Engineer: The target is a ParB-like nuclease from Pseudomonadota.

Target sequence: MSTPPLISSQRYLNRDVIAKKVAKFKVFVVRTIDLEMRGKLYRIILDGHHNLAAARLIGAEPTWKGPPPKLERLMKGMTTERFAAFMINNLTDSDWYFHDTGQVVEELLAPQL

Starting nanobody sequence: ELQLVESGGGLVQAGGSLTVSCAASGRTSSIIIMGWSRQAPGKERELVAVITDTGLIYYADTVKGRFTISRDNAKNTLYLQMNSLKPEDTAMYYCAALDLYRGPLAYWGQGTQVTVSG

Analyst: Every structure and outcome here is a computed prediction, with nothing measured.

Engineer: The first design is R102D in the binder's CDR3, where the arginine grazes target R11, T101 and G102. What's the predicted effect on binding?

Analyst: Negative. The aspartate still brushes T101 and G102 but no longer reaches R11. Its charge may be unwelcome near target D100, though such faint contacts settle little. The starting sequence remains the working design.

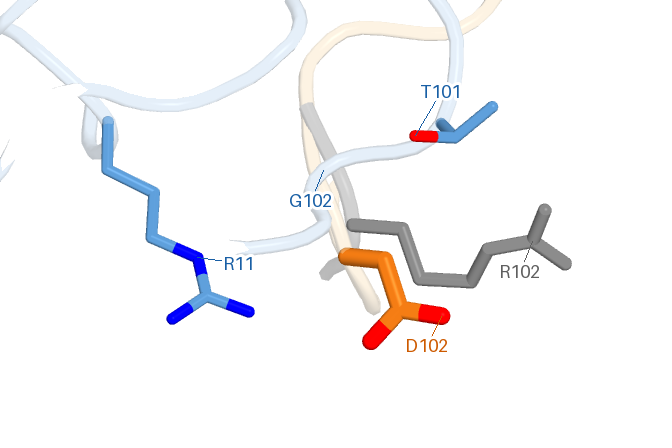
R102D beside target R11, T101 and G102, with the old side chain gray, the new one orange and target residues blue. Throughout, dashed lines are the polar contacts of just the one model drawn; the description keeps to bonds found in a majority of the models.

Engineer: CDR2's Y58 lies against target A19, K20 and A23. True or false: Y58E would boost predicted affinity.

Analyst: True, it goes up, and this becomes the working design. Glutamate keeps K20 and A23, while binder V50 gains contact with target A19, and binder T52 with target R15. An acid plausibly suits the positive K20, although no salt bridge appears.

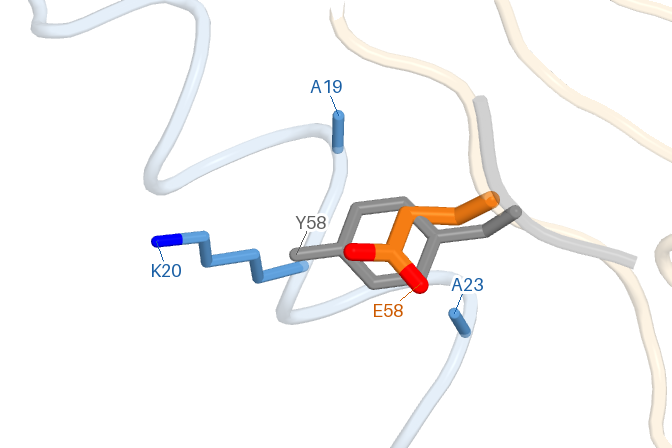
Y58E with target A19, K20 and A23.

Engineer: A106 in CDR3 touches target R56. Does A106V retain less predicted affinity than the working design?

Analyst: No, it holds more, so A106V is carried forward. Valine reaches both R56 and L57, probably covering more of that target helix's nonpolar surface. Binder R102 and L105 pick up target G102 and D100 respectively, while binder L98 leaves target I18.

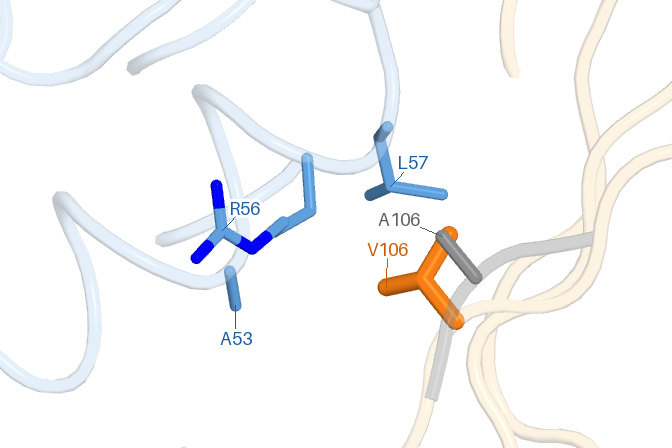
A106V with target A53, R56 and L57.

Engineer: CDR2's T54 only skims target R15 and D16. Describe the change in predicted affinity from T54S.

Analyst: It holds steady, and the working design keeps threonine. Serine forms a hydrogen bond to D16, which may simply substitute for bonds to water.

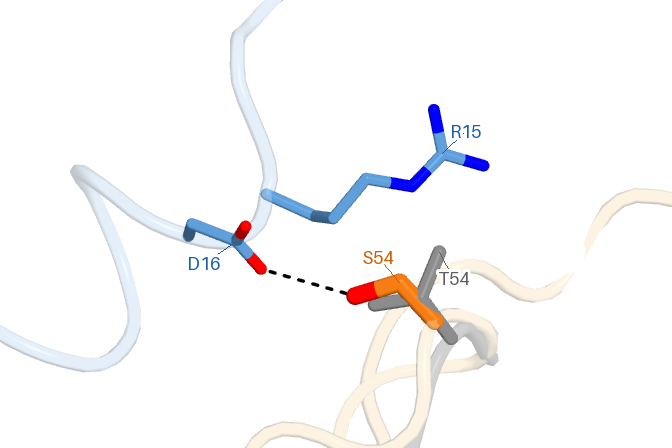
T54S near target R15 and D16.

Engineer: I33 in CDR1 rests against target R15, I18 and L57. Is I33A bad news for predicted binding?

Analyst: Yes, it suffers badly, and the replacement is dropped. Alanine has no lasting target contact, although binder T54 now meets R15. A methyl group is probably too short to reach this largely hydrophobic patch.

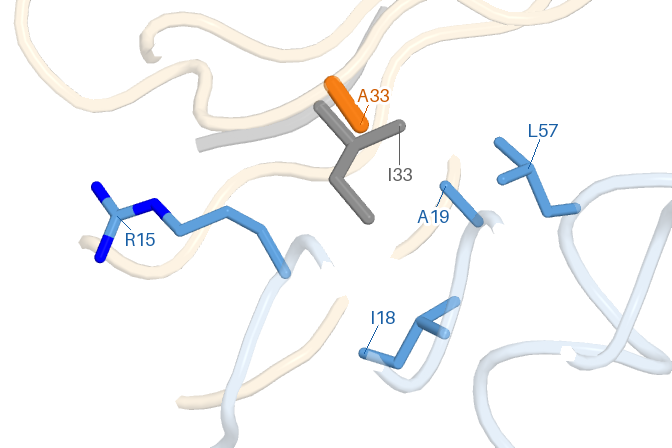
I33A with target R15, I18, A19 and L57.

Engineer: CDR3's P104 sits against target loop residues R11, L13 and Y97. How does P104N affect modelled binding?

Analyst: Negatively, so proline stays. Asparagine keeps L13 and hydrogen-bonds to the R11 backbone, but loses Y97. The polar bond apparently cannot make up for the ring's nonpolar fit or rigidity.

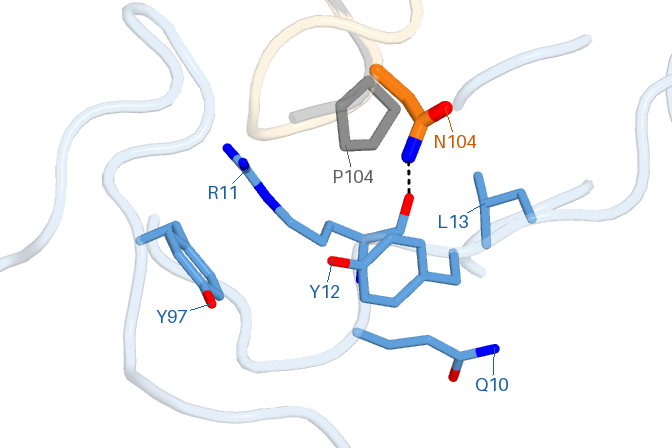
P104N with target R11, L13, Y97 and their neighbours.

Engineer: Next is E58L+V106H. Binder E58 currently contacts target A19 and A23, and V106 contacts target R56 and L57. True or false: the pair would raise predicted affinity.

Analyst: False; it goes down, and neither is kept. Leucine touches target A19, K20 and A23. Histidine keeps valine's partners and adds target A53, hydrogen-bonding to its backbone. Binder T54 bonds to target D16, while binder L105 loses target D100. Removing the acid or crowding in a polar ring could be responsible, but the two aren't separated.

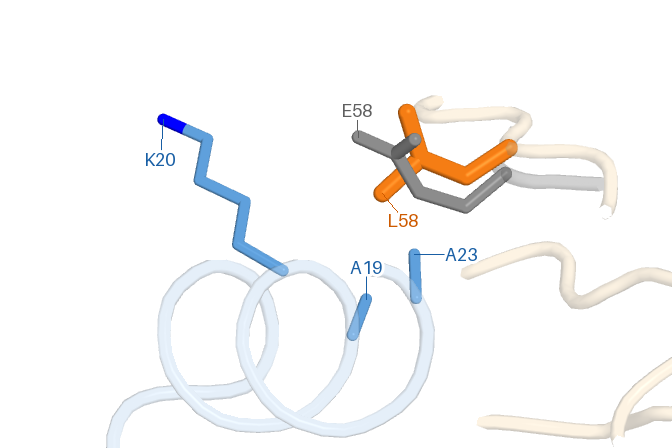
E58L with target A19, K20 and A23.

Engineer: CDR2's V50 touches target A19 and V22. Binder R102 touches target G102 and hydrogen-bonds through its backbone to target R11. Does V50W+R102W retain less predicted affinity than the working design?

Analyst: Yes, far less, and both are discarded. The binder cannot be placed reliably, so its new contacts are unknown. Tryptophan at 50 may be too bulky against the target helix, but either replacement could be at fault.

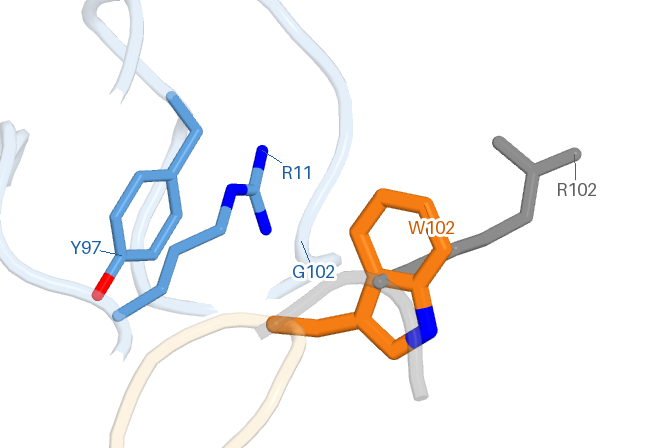
R102W near target R11, Y97 and G102, with the variant laid onto the earlier design's pose.

Engineer: In CDR3, L98 contacts target L57, and P104 contacts target R11, L13 and Y97. How does predicted affinity change with L98Y+P104N?

Analyst: It falls steeply, leaving the working design unchanged. Tyrosine meets target I18 and A53 instead, and asparagine shifts to target H99. Binder T54 bonds to target D16, but binder E58, R102 and L105 each lose an interaction. P104N alone costs less, suggesting that the larger tyrosine adds harm here, perhaps by displacing the loop.

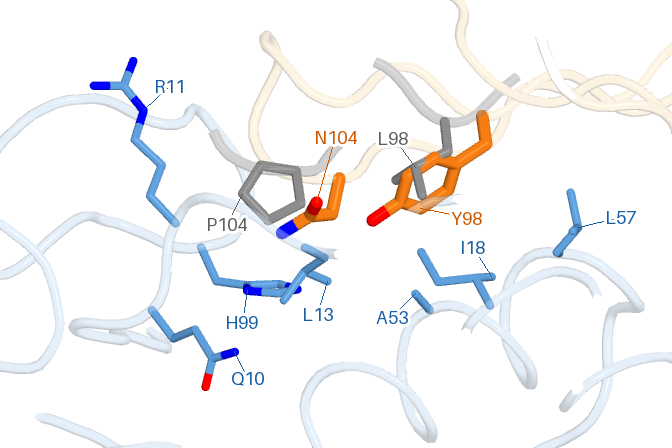
L98Y+P104N amid target R11, L13, I18, A53, L57 and H99.

Engineer: Binder I33 leans on target R15, I18 and L57, while T54 hardly reaches target R15 and D16. Frankly, is I33V+T54R bad news for predicted binding?

Analyst: No, good news: it rises, and both join the working design. Valine keeps R15 and L57 without I18. Arginine lies against R15 despite their like charges, and binder R102 loses its packing with target G102. A smaller branched residue may fit better at 33, but this pair alone cannot assign the credit.

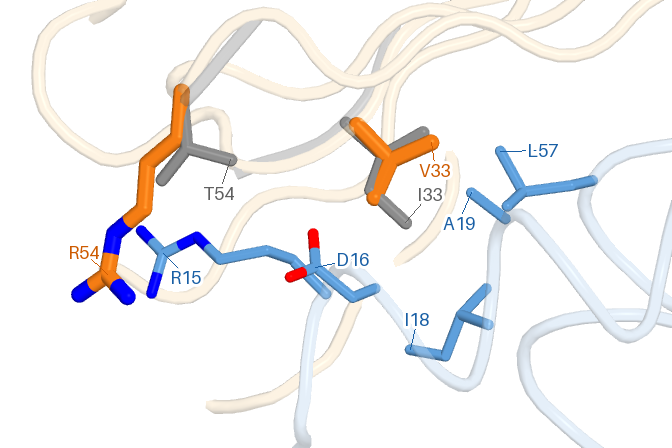
I33V+T54R with target R15, D16, I18, A19 and L57.

Engineer: CDR1's I32 touches target R15, and binder P104 still meets target R11, L13 and Y97. What's the predicted effect of I32V+P104A on binding?

Analyst: Negative, so neither is adopted. Valine keeps R15, whereas alanine merely brushes target L13, A53 and R56. Other contacts rearrange, with binder L98 trading target L57 for I18 and binder L100 reaching target L13 and R15. Losing proline is a likely cause, given P104N, though I32V may contribute.

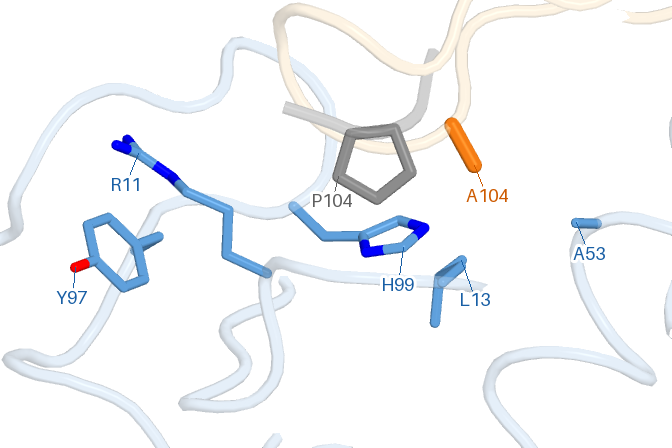
P104A with target R11, L13, A53, Y97 and H99.

Engineer: Binder R54 lies against target R15, positive beside positive. True or false: R54S would improve predicted affinity.

Analyst: False; it stays level, and R54 remains. Serine exchanges that contact for a hydrogen bond to target D16. Since serine matches both threonine and arginine here, the gain from I33V+T54R probably comes from I33V.

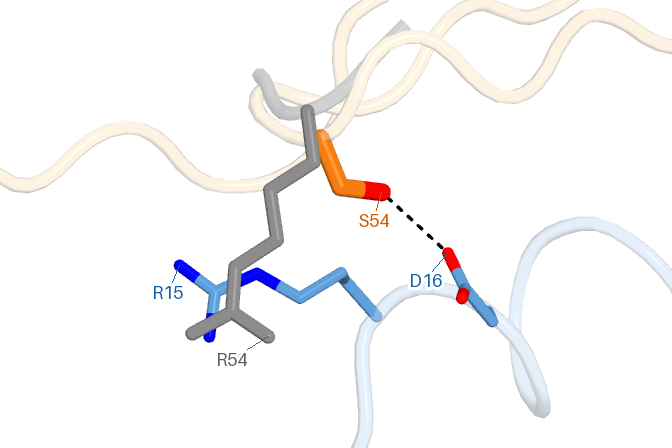
R54S beside target R15 and D16.

Engineer: D53 in CDR2 forms a salt bridge with target R15. Is D53L expected to retain less affinity than the working design?

Analyst: Yes, much less, so aspartate stays. Leucine still touches R15 but cannot pair with its charge, and binder L105 loses target T101. The charge pairing appears to be what matters at this position.

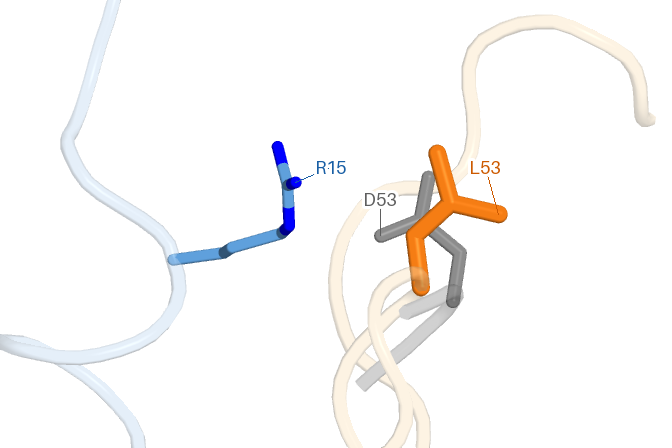
D53L with target R15.

Engineer: Back at binder R54, which rests on target R15, describe what R54Y does to predicted affinity.

Analyst: It falls, and tyrosine is set aside. The ring also rests on R15 and removes the like-charge pairing, so the contacts don't explain the loss. A rigid aromatic group may be harder to accommodate than a small or flexible side chain.

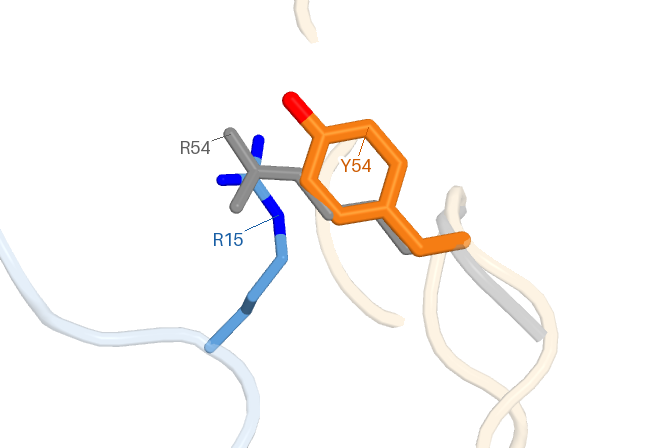
R54Y with target R15.

Engineer: CDR2's T52 also sits against target R15. Is T52Q bad news for modelled binding?

Analyst: Yes, it suffers heavily, and threonine stays. Glutamine keeps R15 and hydrogen-bonds to target D16. Binder L56 and L98 gain contacts, but binder E58 loses target A19 and binder P104 loses target Y97. The longer side chain may push the interface out of its fit.

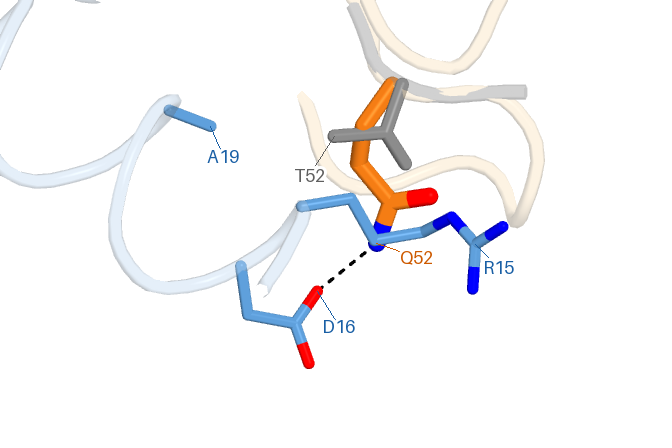
T52Q with target R15, D16 and A19.

Engineer: T52E replaces the same threonine against target R15. What's the predicted effect on binding?

Analyst: Negative, strongly so, and it isn't kept. Glutamate touches R15 but brings its charge close to target D16, and the same contacts with A19 and Y97 disappear. Repulsion may contribute, but neutral glutamine also fares badly, which points to size.

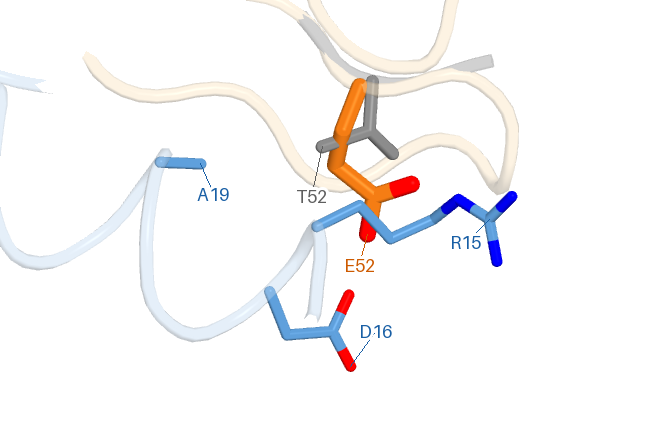
T52E with target R15, D16 and A19.

Engineer: True or false: T52Y, again replacing the binder threonine that touches target R15, would boost predicted affinity.

Analyst: False; it drops sharply, and T52 remains. No dependable binding arrangement emerges, so there are no contacts to interpret. Together with glutamine and glutamate, tyrosine suggests there is room only for a small residue.

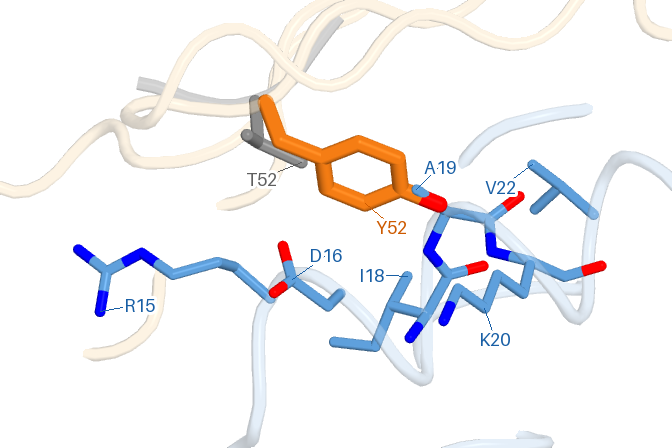
T52Y near target R15, D16, A19 and their neighbours, with the variant laid onto the earlier design's pose.

Engineer: CDR3's L105 lies along target D100 and T101. Does L105S retain less predicted affinity than the working design?

Analyst: No, it retains about the same, and leucine stays. Serine makes no persistent target contact, while binder L98 gains target I18. Leucine's contact with this polar loop seems to be worth little, or the shift compensates for it.

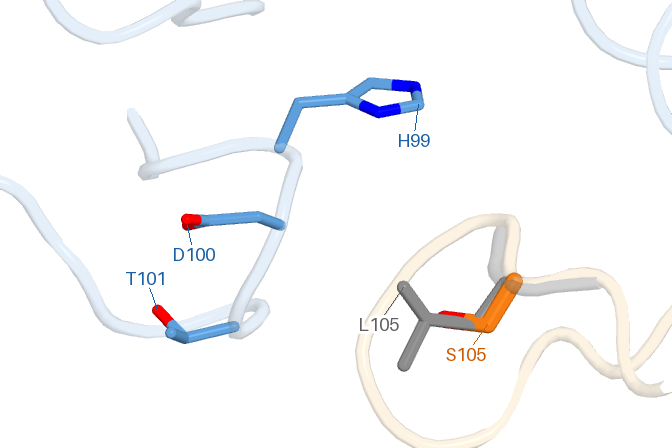
L105S with target H99, D100 and T101.

Engineer: Binder R102 now only grazes target R11, T101 and G102, while L105 contacts target D100 and T101. Describe the change in predicted affinity from R102G+L105P.

Analyst: It falls, and neither is carried forward. Glycine just skims target H99, proline just skims D100, and binder P104 loses target Y97. Glycine loosens a backbone and proline restricts it, so either could reshape CDR3. Losing arginine may also matter, as R102D suggests.

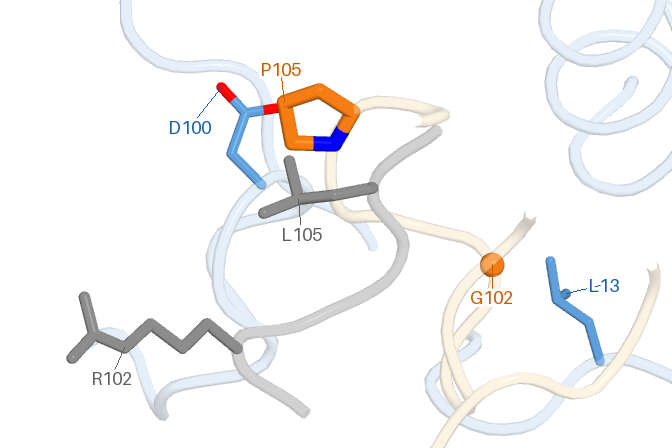
R102G+L105P near target L13 and D100, with the old binder laid onto the new pose.

Engineer: Which design comes out best overall?

Analyst: The one carrying I33V+T54R+Y58E+A106V. It is predicted to bind far better than the starting nanobody, and its interface is modelled with confidence.

Final sequence: ELQLVESGGGLVQAGGSLTVSCAASGRTSSIIVMGWSRQAPGKERELVAVITDRGLIEYADTVKGRFTISRDNAKNTLYLQMNSLKPEDTAMYYCAALDLYRGPLVYWGQGTQVTVSG

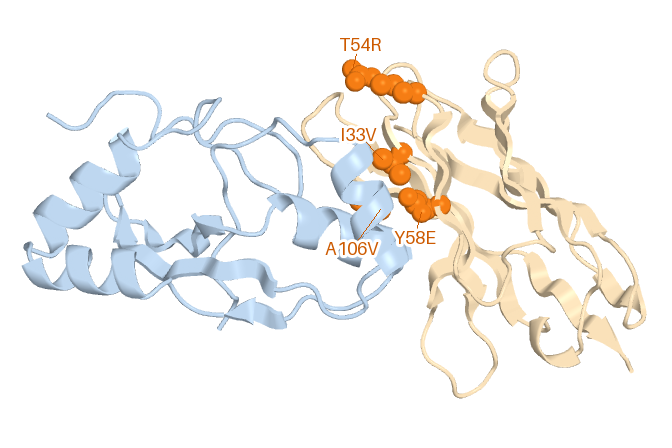
The whole final complex, with the target pale blue, the binder pale orange and side chains that differ from the start as orange spheres.

Engineer: What does this target want from a binder?

Analyst: The predictions favor compact side chains fitted against its helices. Binder residues 32, 33 and 52 to 54 gather around target R15, where the preferences are aspartate at 53 for the salt bridge, a small residue like threonine at 52, and a branched hydrophobic residue at 33. Valine appears to suit 33 best, while alanine seems too short. Farther along that helix, glutamate is favored at binder 58 near target K20, and binder L47 and V50 cover target V22.

Around target R56, L57 and I58, the modelled interface is mostly nonpolar on the binder's side, with valine preferred at 106 alongside A96, L98 and framework W108. Proline is favored at binder 104, against target R11, L13 and Y97, and arginine is best left at 102. Binder positions 54 and 105 tolerate serine without gaining from it.

The predictions argue against enlarging binder 52, removing the charge at 53, putting tyrosine at 54 or giving up P104. Large aromatics at 50, 98 and 102 are suspect too, though they appear only in paired replacements. An added hydrogen bond is no assurance of better predicted binding, especially when it costs existing packing.